User: The target is a PIN domain-containing protein from Cyanophyceae.

Target sequence: MNRKKTYIDSGVLLTAFGGIHSISIRANSILNDENREFVSSQFVKLEVLPKAIYHQQQDETDFYEPFFSAVSYWATDSE

Starting nanobody, numbered sequentially like the target: DVQLQASGGGSVQAGGSLRLSCVASQNMSDIKYMGWYRQVPGSQRERVALIFGGITIYAGSVEGRFTISRDNAKNSIYLQMNNLKPEDSAVYYCRAYAGRSYWGQGTQVTVSS

Backbone model:
Amino acid sequence: MNRKKTYIDSGVLLTAFGGIHSISIRANSILNDENREFVSSQFVKLEVLPKAIYHQQQDETDFYEPFFSAVSYWATDSE
Amino acid sequence: DVQLQASGGGSVQAGGSLRLSCVASQNMSDIKYMGWYRQVPGSQRERVALIFGGITIYAGSVEGRFTISRDNAKNSIYLQMNNLKPEDSAVYYCRAYAGRSYWGQGTQVTVSS
């Protein structure tokens, strides 16, 4: 069965990490869905990771890094 | 208000195995991720393994030897530790993130050569 390709932007990651209970649960349900194949971009990674690393926000980096390890296709490598 | 009980530590010879357990006091639906960390005296606590939904990640030094798993029915995560080495000796802490970090008490693992 083909998994649903789902583009994940920085808004979904930020909402899943720090959003209020109901919207955070919805965003997390997307990220936890094993029937989805994740697509993201290097721009999304640059938007969320360097700031969290610089400010030593381990809770936040530990949230993003599993997601980025699971990205199957990086959509924005155009030249 | 998440309480974590870690257990399963002990002494073992190099090459041996141990299984750590961590039981959470609350339903796992509010927990965004869980993991295992370890610390030797005088060093910073280092990440060993994380589980986030169906995604697992490992420190390079333990990959292939350690396996994190989750049992939602028992509100538990586990760390299966195979082919243990003396450098794996540490206090192992479980962690849950649910809007803030919650830490277990720690369980000592001692690996002798």

Expert: Every structure and binding outcome here comes from computed predictions, not measurements.

User: Binder Ile55, in CDR2, rests against target Pro66 and Ala70. Could swapping isoleucine 55 to proline cost the binder some of its grip?

Expert: Yes, the predicted grip loosens, so the starting design stays. The variant has no reliable pose to inspect, but proline restricts the backbone and may distort this loop.

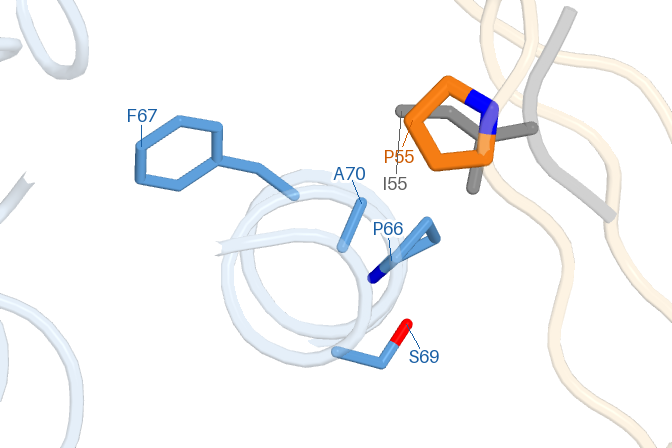
Isoleucine 55 to proline near target Pro66 and Ala70, with the old side chain gray, the new one orange and target residues blue. Only one of the repeated predictions is pictured each time, with dashes for its possible hydrogen bonds; only those that persist from model to model count as bonds in the text.

User: Binder Phe52 in CDR2 touches target Leu31, Phe63 and Pro66, while Ser101 in CDR3 hydrogen-bonds to target Asp59. Would ordering phenylalanine 52 to valine with serine 101 to histidine give me a better binder?

Expert: No, a far worse one is predicted, and both swaps are dropped. Its placement is uncertain. Valine may be too short to reach that hydrophobic patch, though histidine could also be responsible.

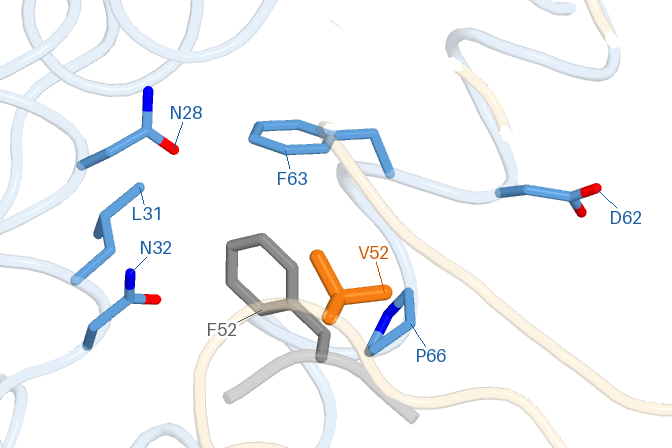
Phenylalanine 52 to valine, with target Leu31, Phe63 and Pro66.

User: Next to Phe52, binder Leu50 lies against target Asp62 and Pro66. Does leucine 50 to arginine with phenylalanine 52 to tryptophan sacrifice binding strength?

Expert: Yes, predicted strength falls sharply, so the starting design stands. No dependable pose emerges. Both replacements are larger, and either might crowd the target's helix.

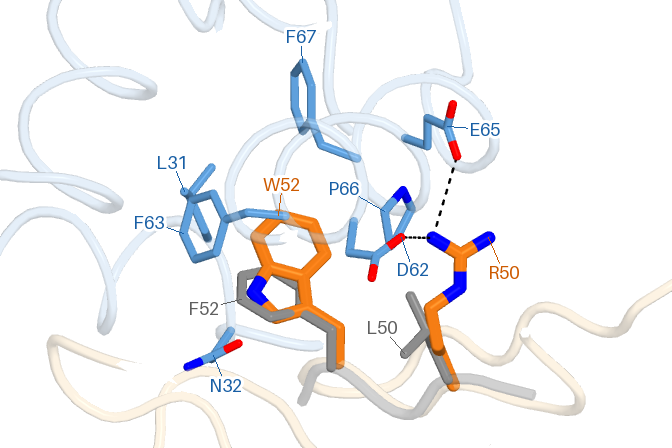
Leucine 50 to arginine and phenylalanine 52 to tryptophan, with target Leu31, Asp62, Phe63 and Pro66.

User: Binder Asp30 in CDR1 has no steady target contact, and Tyr97 in CDR3 leans on target Phe17 and Asp59. Could aspartate 30 to serine with tyrosine 97 to asparagine weaken the grip?

Expert: Yes, the modelled grip loosens, and neither swap is kept. The pose is unresolved. Losing the aromatic ring beside target Phe17 is a plausible cause, but that swap is not tested alone.

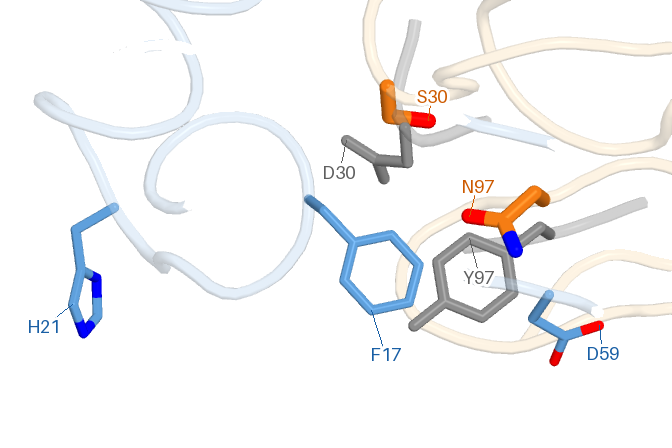
Aspartate 30 to serine and tyrosine 97 to asparagine, with target Phe17, His21 and Asp59.

User: Binder Ile57 in CDR2 touches target Pro66, and Arg95 in CDR3 forms salt bridges with target Asp59 and Asp62. Would isoleucine 57 to tyrosine with arginine 95 to lysine give me a better binder?

Expert: Yes, a better binder is predicted, and this variant becomes the best design so far. Tyr57 spreads across target Glu65, Pro66 and Ser69, while Lys95 preserves the salt bridges. The ring's wider coverage may help, although the swaps' contributions cannot be separated.

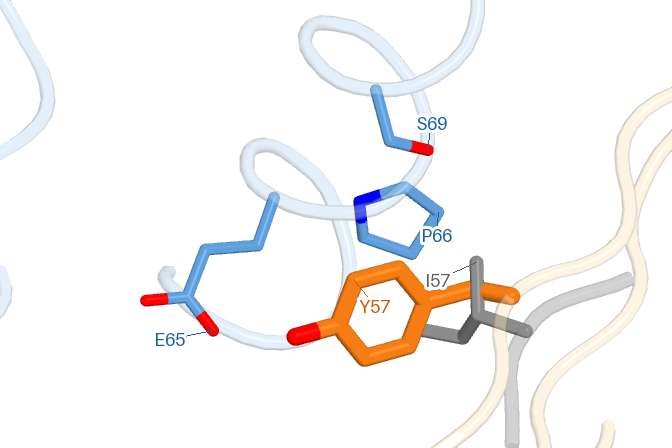
Isoleucine 57 to tyrosine, with target Glu65, Pro66 and Ser69.

User: Binder Phe52 now meets target Phe63, Pro66 and Phe67, and Ile55 meets target Phe38, Pro66, Phe67 and Ala70. Does phenylalanine 52 to methionine with isoleucine 55 to serine sacrifice strength?

Expert: No, computed strength improves, and both swaps carry forward. Met52 keeps the ring's partners and also reaches target Leu31, while Ser55 touches only target Pro66. Flexible methionine may fit the patch better, the smaller serine may relieve crowding, or both.

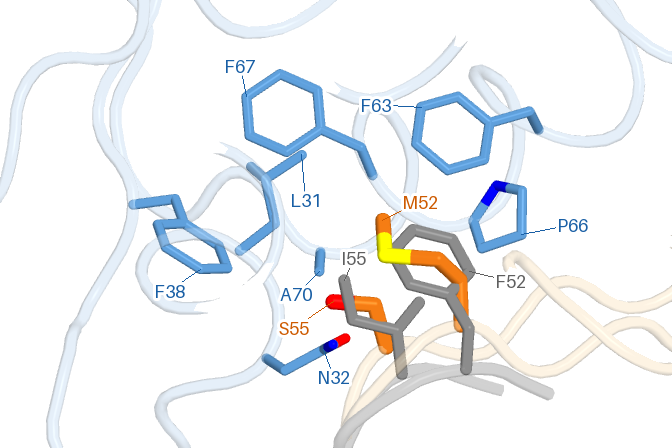
Phenylalanine 52 to methionine and isoleucine 55 to serine, with target Leu31, Phe63, Pro66 and Phe67.

User: Binder Lys32 in CDR1 hydrogen-bonds to target Ser24 and the Ala16 backbone, and lies along target Phe17 and Phe63. Could lysine 32 to tyrosine cost some grip?

Expert: Yes, the predicted grip loosens greatly, so lysine stays. Tyr32 touches target Leu31 and Phe63 instead, without those hydrogen bonds, and binder Met52 loses target Leu31. The ring probably cannot replace an amine on a slender, flexible chain.

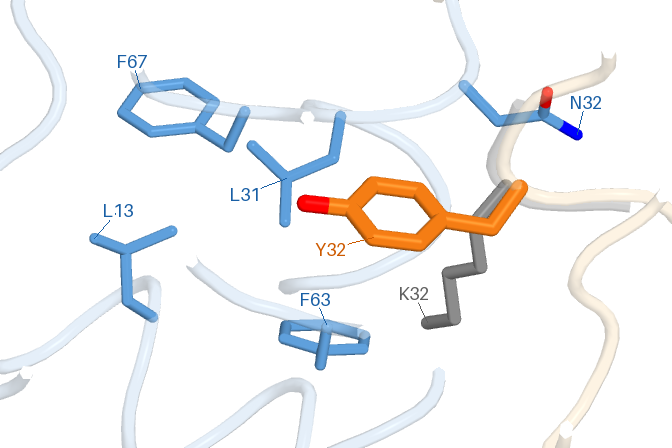
Lysine 32 to tyrosine, with the old binder laid onto the new pose, near target Leu31 and Phe63.

User: Binder Tyr33 in CDR1 hydrogen-bonds to target Asp59 and presses against it, Asp62 and Phe63. Binder Lys95 pairs with both aspartates. Would tyrosine 33 to methionine with lysine 95 to arginine be a better order?

Expert: No, the prediction is a worse binder, and both swaps are discarded. Arg95 keeps the salt bridges, but Met33 retains only target Asp62 and Phe63. Losing the hydrogen bonds to Asp59 may matter, though arginine could contribute too.

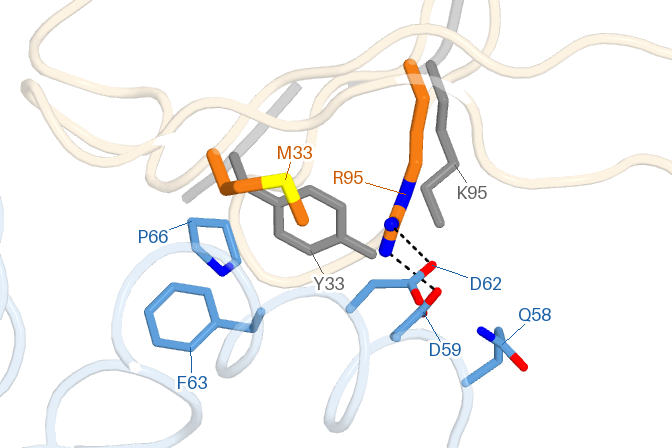
Tyrosine 33 to methionine and lysine 95 to arginine, with target Asp59, Asp62 and Phe63.

User: Binder Gly54 in CDR2 just grazes target Glu34. Does glycine 54 to tyrosine sacrifice strength?

Expert: No, predicted strength improves, making this the best design so far. Tyr54 settles against Glu34, in a target loop. The ring probably adds contact surface where glycine has no side chain to offer.

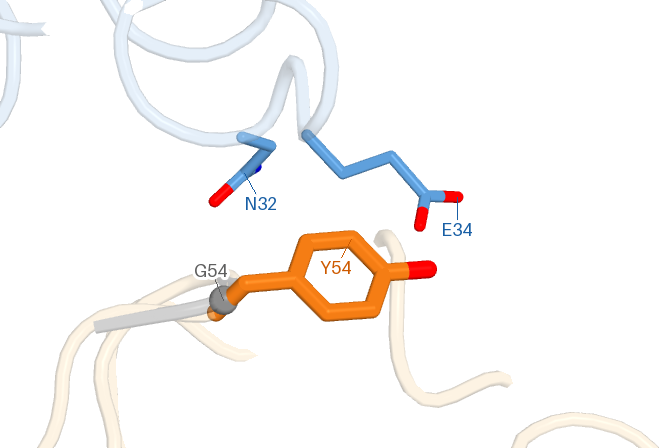
Glycine 54 to tyrosine, with target Asn32 and Glu34.

User: Binder Tyr33 still hydrogen-bonds to target Asp59 and touches Asp62 and Phe63, while binder Thr56 in CDR2 only brushes target Pro66 and Ser69. Could tyrosine 33 to tryptophan with threonine 56 to isoleucine loosen the grip?

Expert: Yes, the computed grip loosens, so neither is kept. Trp33 has the same neighbors but bonds to the backbone of target Asp59 instead of its side chain, and Ile56 remains peripheral. Tyrosine's hydroxyl may suit that carboxylate better, though either swap could be the cause.

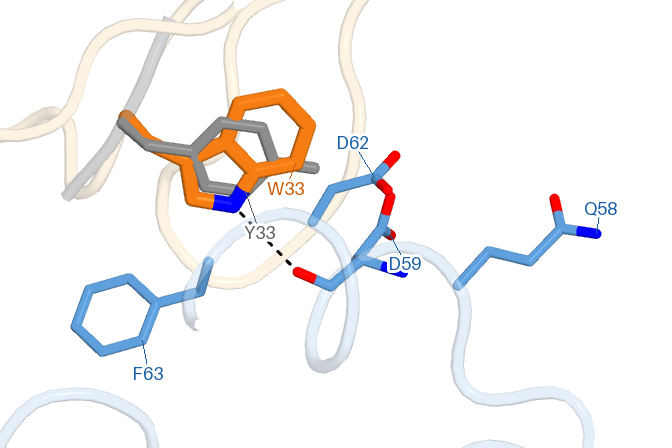
Tyrosine 33 to tryptophan, with target Asp59, Asp62 and Phe63.

User: Binder Leu50 touches target Asp62 and Pro66, and Met52 covers target Leu31, Phe63, Pro66 and Phe67. Would leucine 50 to tryptophan with methionine 52 to tryptophan give me a better binder?

Expert: No, a much worse one is expected, and the best design so far is unchanged. There is no trustworthy pose. As with the earlier enlargement of these positions, the added bulk may simply not fit.

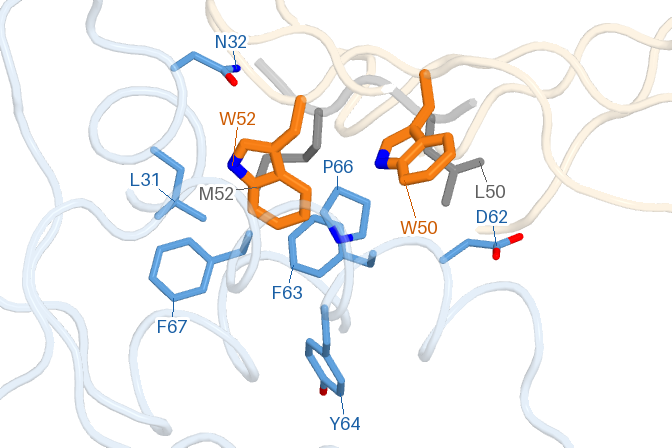
Leucine 50 to tryptophan and methionine 52 to tryptophan, with target Leu31, Asp62, Phe63 and Pro66.

User: Binder Lys32 now hydrogen-bonds to target Ser24 and the backbones of Ala16 and Phe17, and touches Phe63. Does lysine 32 to leucine sacrifice strength?

Expert: Yes, modelled strength drops, and lysine stays. Leu32 nestles against target Ala16, Phe17 and Phe63, but its side chain cannot hydrogen-bond. Together with the tyrosine result, this suggests that hydrophobic contact cannot substitute for the amine.

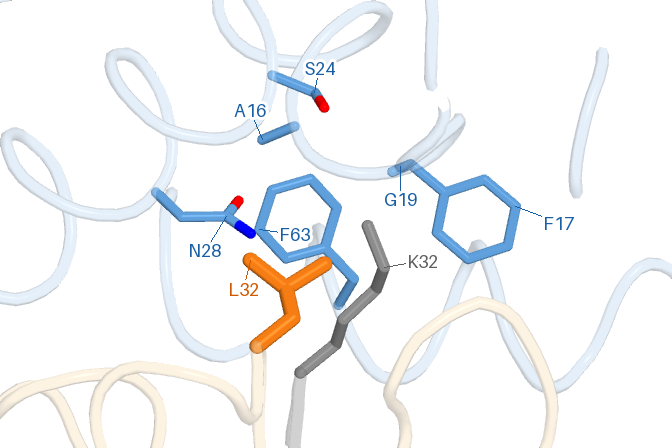
Lysine 32 to leucine, with target Ala16, Phe17, Ser24 and Phe63.

User: Binder Thr56 skims target Pro66 and Ser69, and Tyr97 rests on target Phe17 and Asp59. Could threonine 56 to tyrosine with tyrosine 97 to arginine cost some grip?

Expert: Yes, the predicted grip is far looser, so both are dropped. Tyr56 stays marginal, while Arg97 keeps the same partners and adds a salt bridge to target Asp59. Binder Lys32 loses its packing with target Phe17, but the contacts do not explain so large a decline.

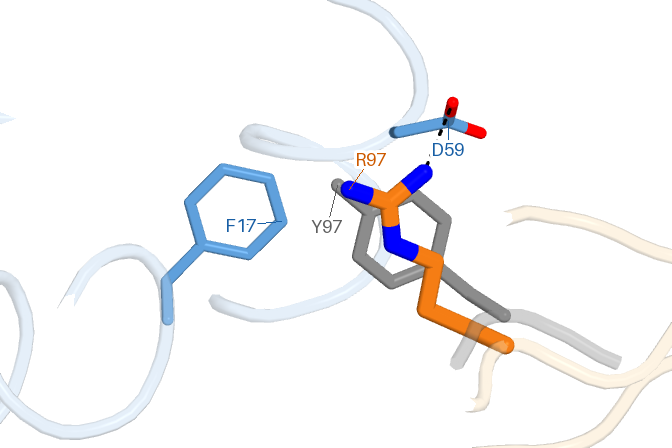
Tyrosine 97 to arginine, with target Phe17 and Asp59.

User: Binder Leu50 still meets target Asp62 and Pro66, and Ser101 hydrogen-bonds to target Asp59. Would ordering leucine 50 to proline with serine 101 to aspartate improve on what I have?

Expert: Yes, a better binder is predicted, and it becomes the best design so far. Pro50 keeps leucine's partners. Binder Arg47 regains a salt bridge to target Glu65, and the binder's Thr56 backbone bonds to target Ser69. Compact proline may let this side sit closer. However, Asp101 puts a like charge near target Asp59, which the contacts give no reason to favor, and neither swap is isolated.

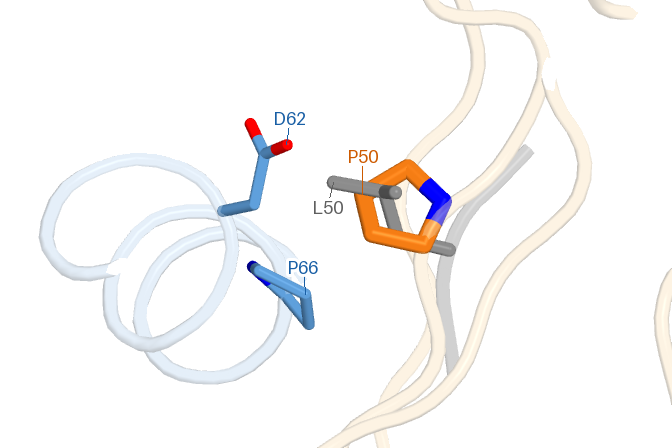
Leucine 50 to proline, with target Asp62 and Pro66.

User: Binder Ser55 touches only target Pro66. Does serine 55 to leucine sacrifice strength?

Expert: Yes, computed strength falls, so serine remains. Leu55 adds contacts with target Phe38, Phe67 and Ala70, but binder Thr56 loses its backbone bond to target Ser69. The larger side chain may push the loop out of position.

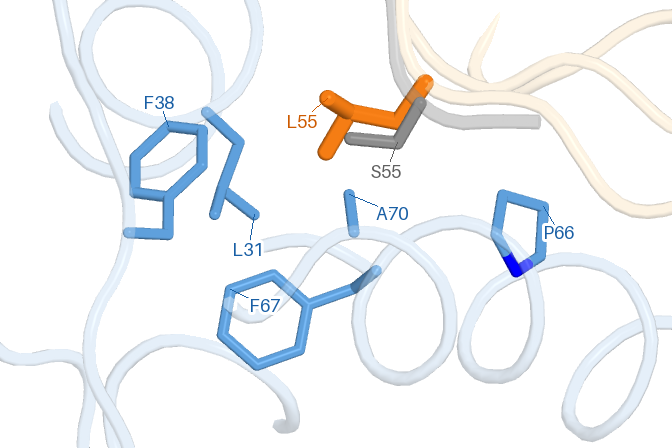
Serine 55 to leucine, with target Phe38, Pro66, Phe67 and Ala70.

User: Binder Tyr54 now both lies against target Glu34 and hydrogen-bonds to it. Could tyrosine 54 to phenylalanine cost some grip?

Expert: No, the predicted grip stays about the same, and tyrosine is retained. Phe54 keeps the contact without the hydrogen bond, suggesting that the ring matters more than the hydroxyl.

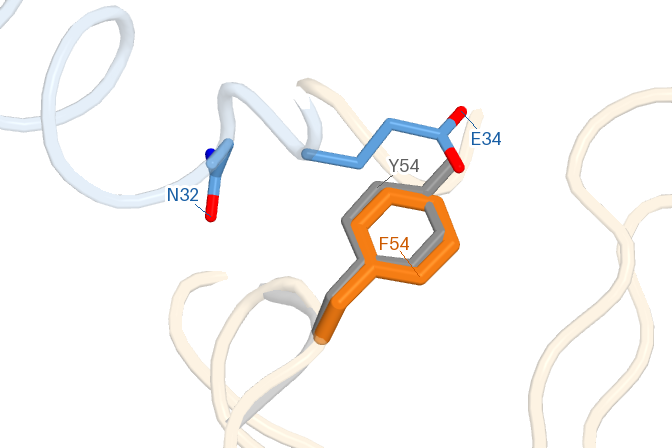
Tyrosine 54 to phenylalanine, with target Asn32 and Glu34.

User: Which design is best overall, and what does this target want?

Expert: The best carries Pro50, Met52, Tyr54, Ser55, Tyr57, Lys95 and Asp101. It is predicted to bind far better than the start, with a confidently modelled interface.

Final sequence: DVQLQASGGGSVQAGGSLRLSCVASQNMSDIKYMGWYRQVPGSQRERVAPIMGYSTYYAGSVEGRFTISRDNAKNSIYLQMNNLKPEDSAVYYCKAYAGRDYWGQGTQVTVSS

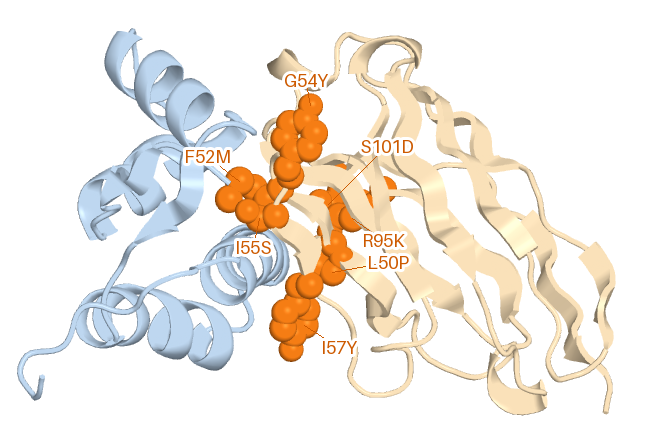
The whole final complex, with the target pale blue, the binder pale orange and side chains that differ from the start as orange spheres.

The predictions favor positive charges and hydrogen-bond donors facing the target's acidic Asp59, Asp62 and Glu65. The binder supplies Tyr33, Lys95 and the framework residues Tyr37 and Arg47, although those last two are never varied. Binder position 32 favors lysine, which bonds to target Ala16 and Ser24.

Around target Leu31, Phe63, Pro66 and Phe67, the predictions favor a compact residue at binder position 50, a flexible hydrophobic one at 52 and a small one at 55. Aromatic rings suit binder position 54 beside target Glu34, 57 over target Pro66 and 97 beside target Phe17. Apart from positions 32, 54 and 55, these preferences rest on paired swaps and are less certain.

The predictions argue against enlarging binder positions 50 and 52 together, putting proline or leucine at 55, or trading away Lys32, and more tentatively against replacing Tyr33 or Tyr97.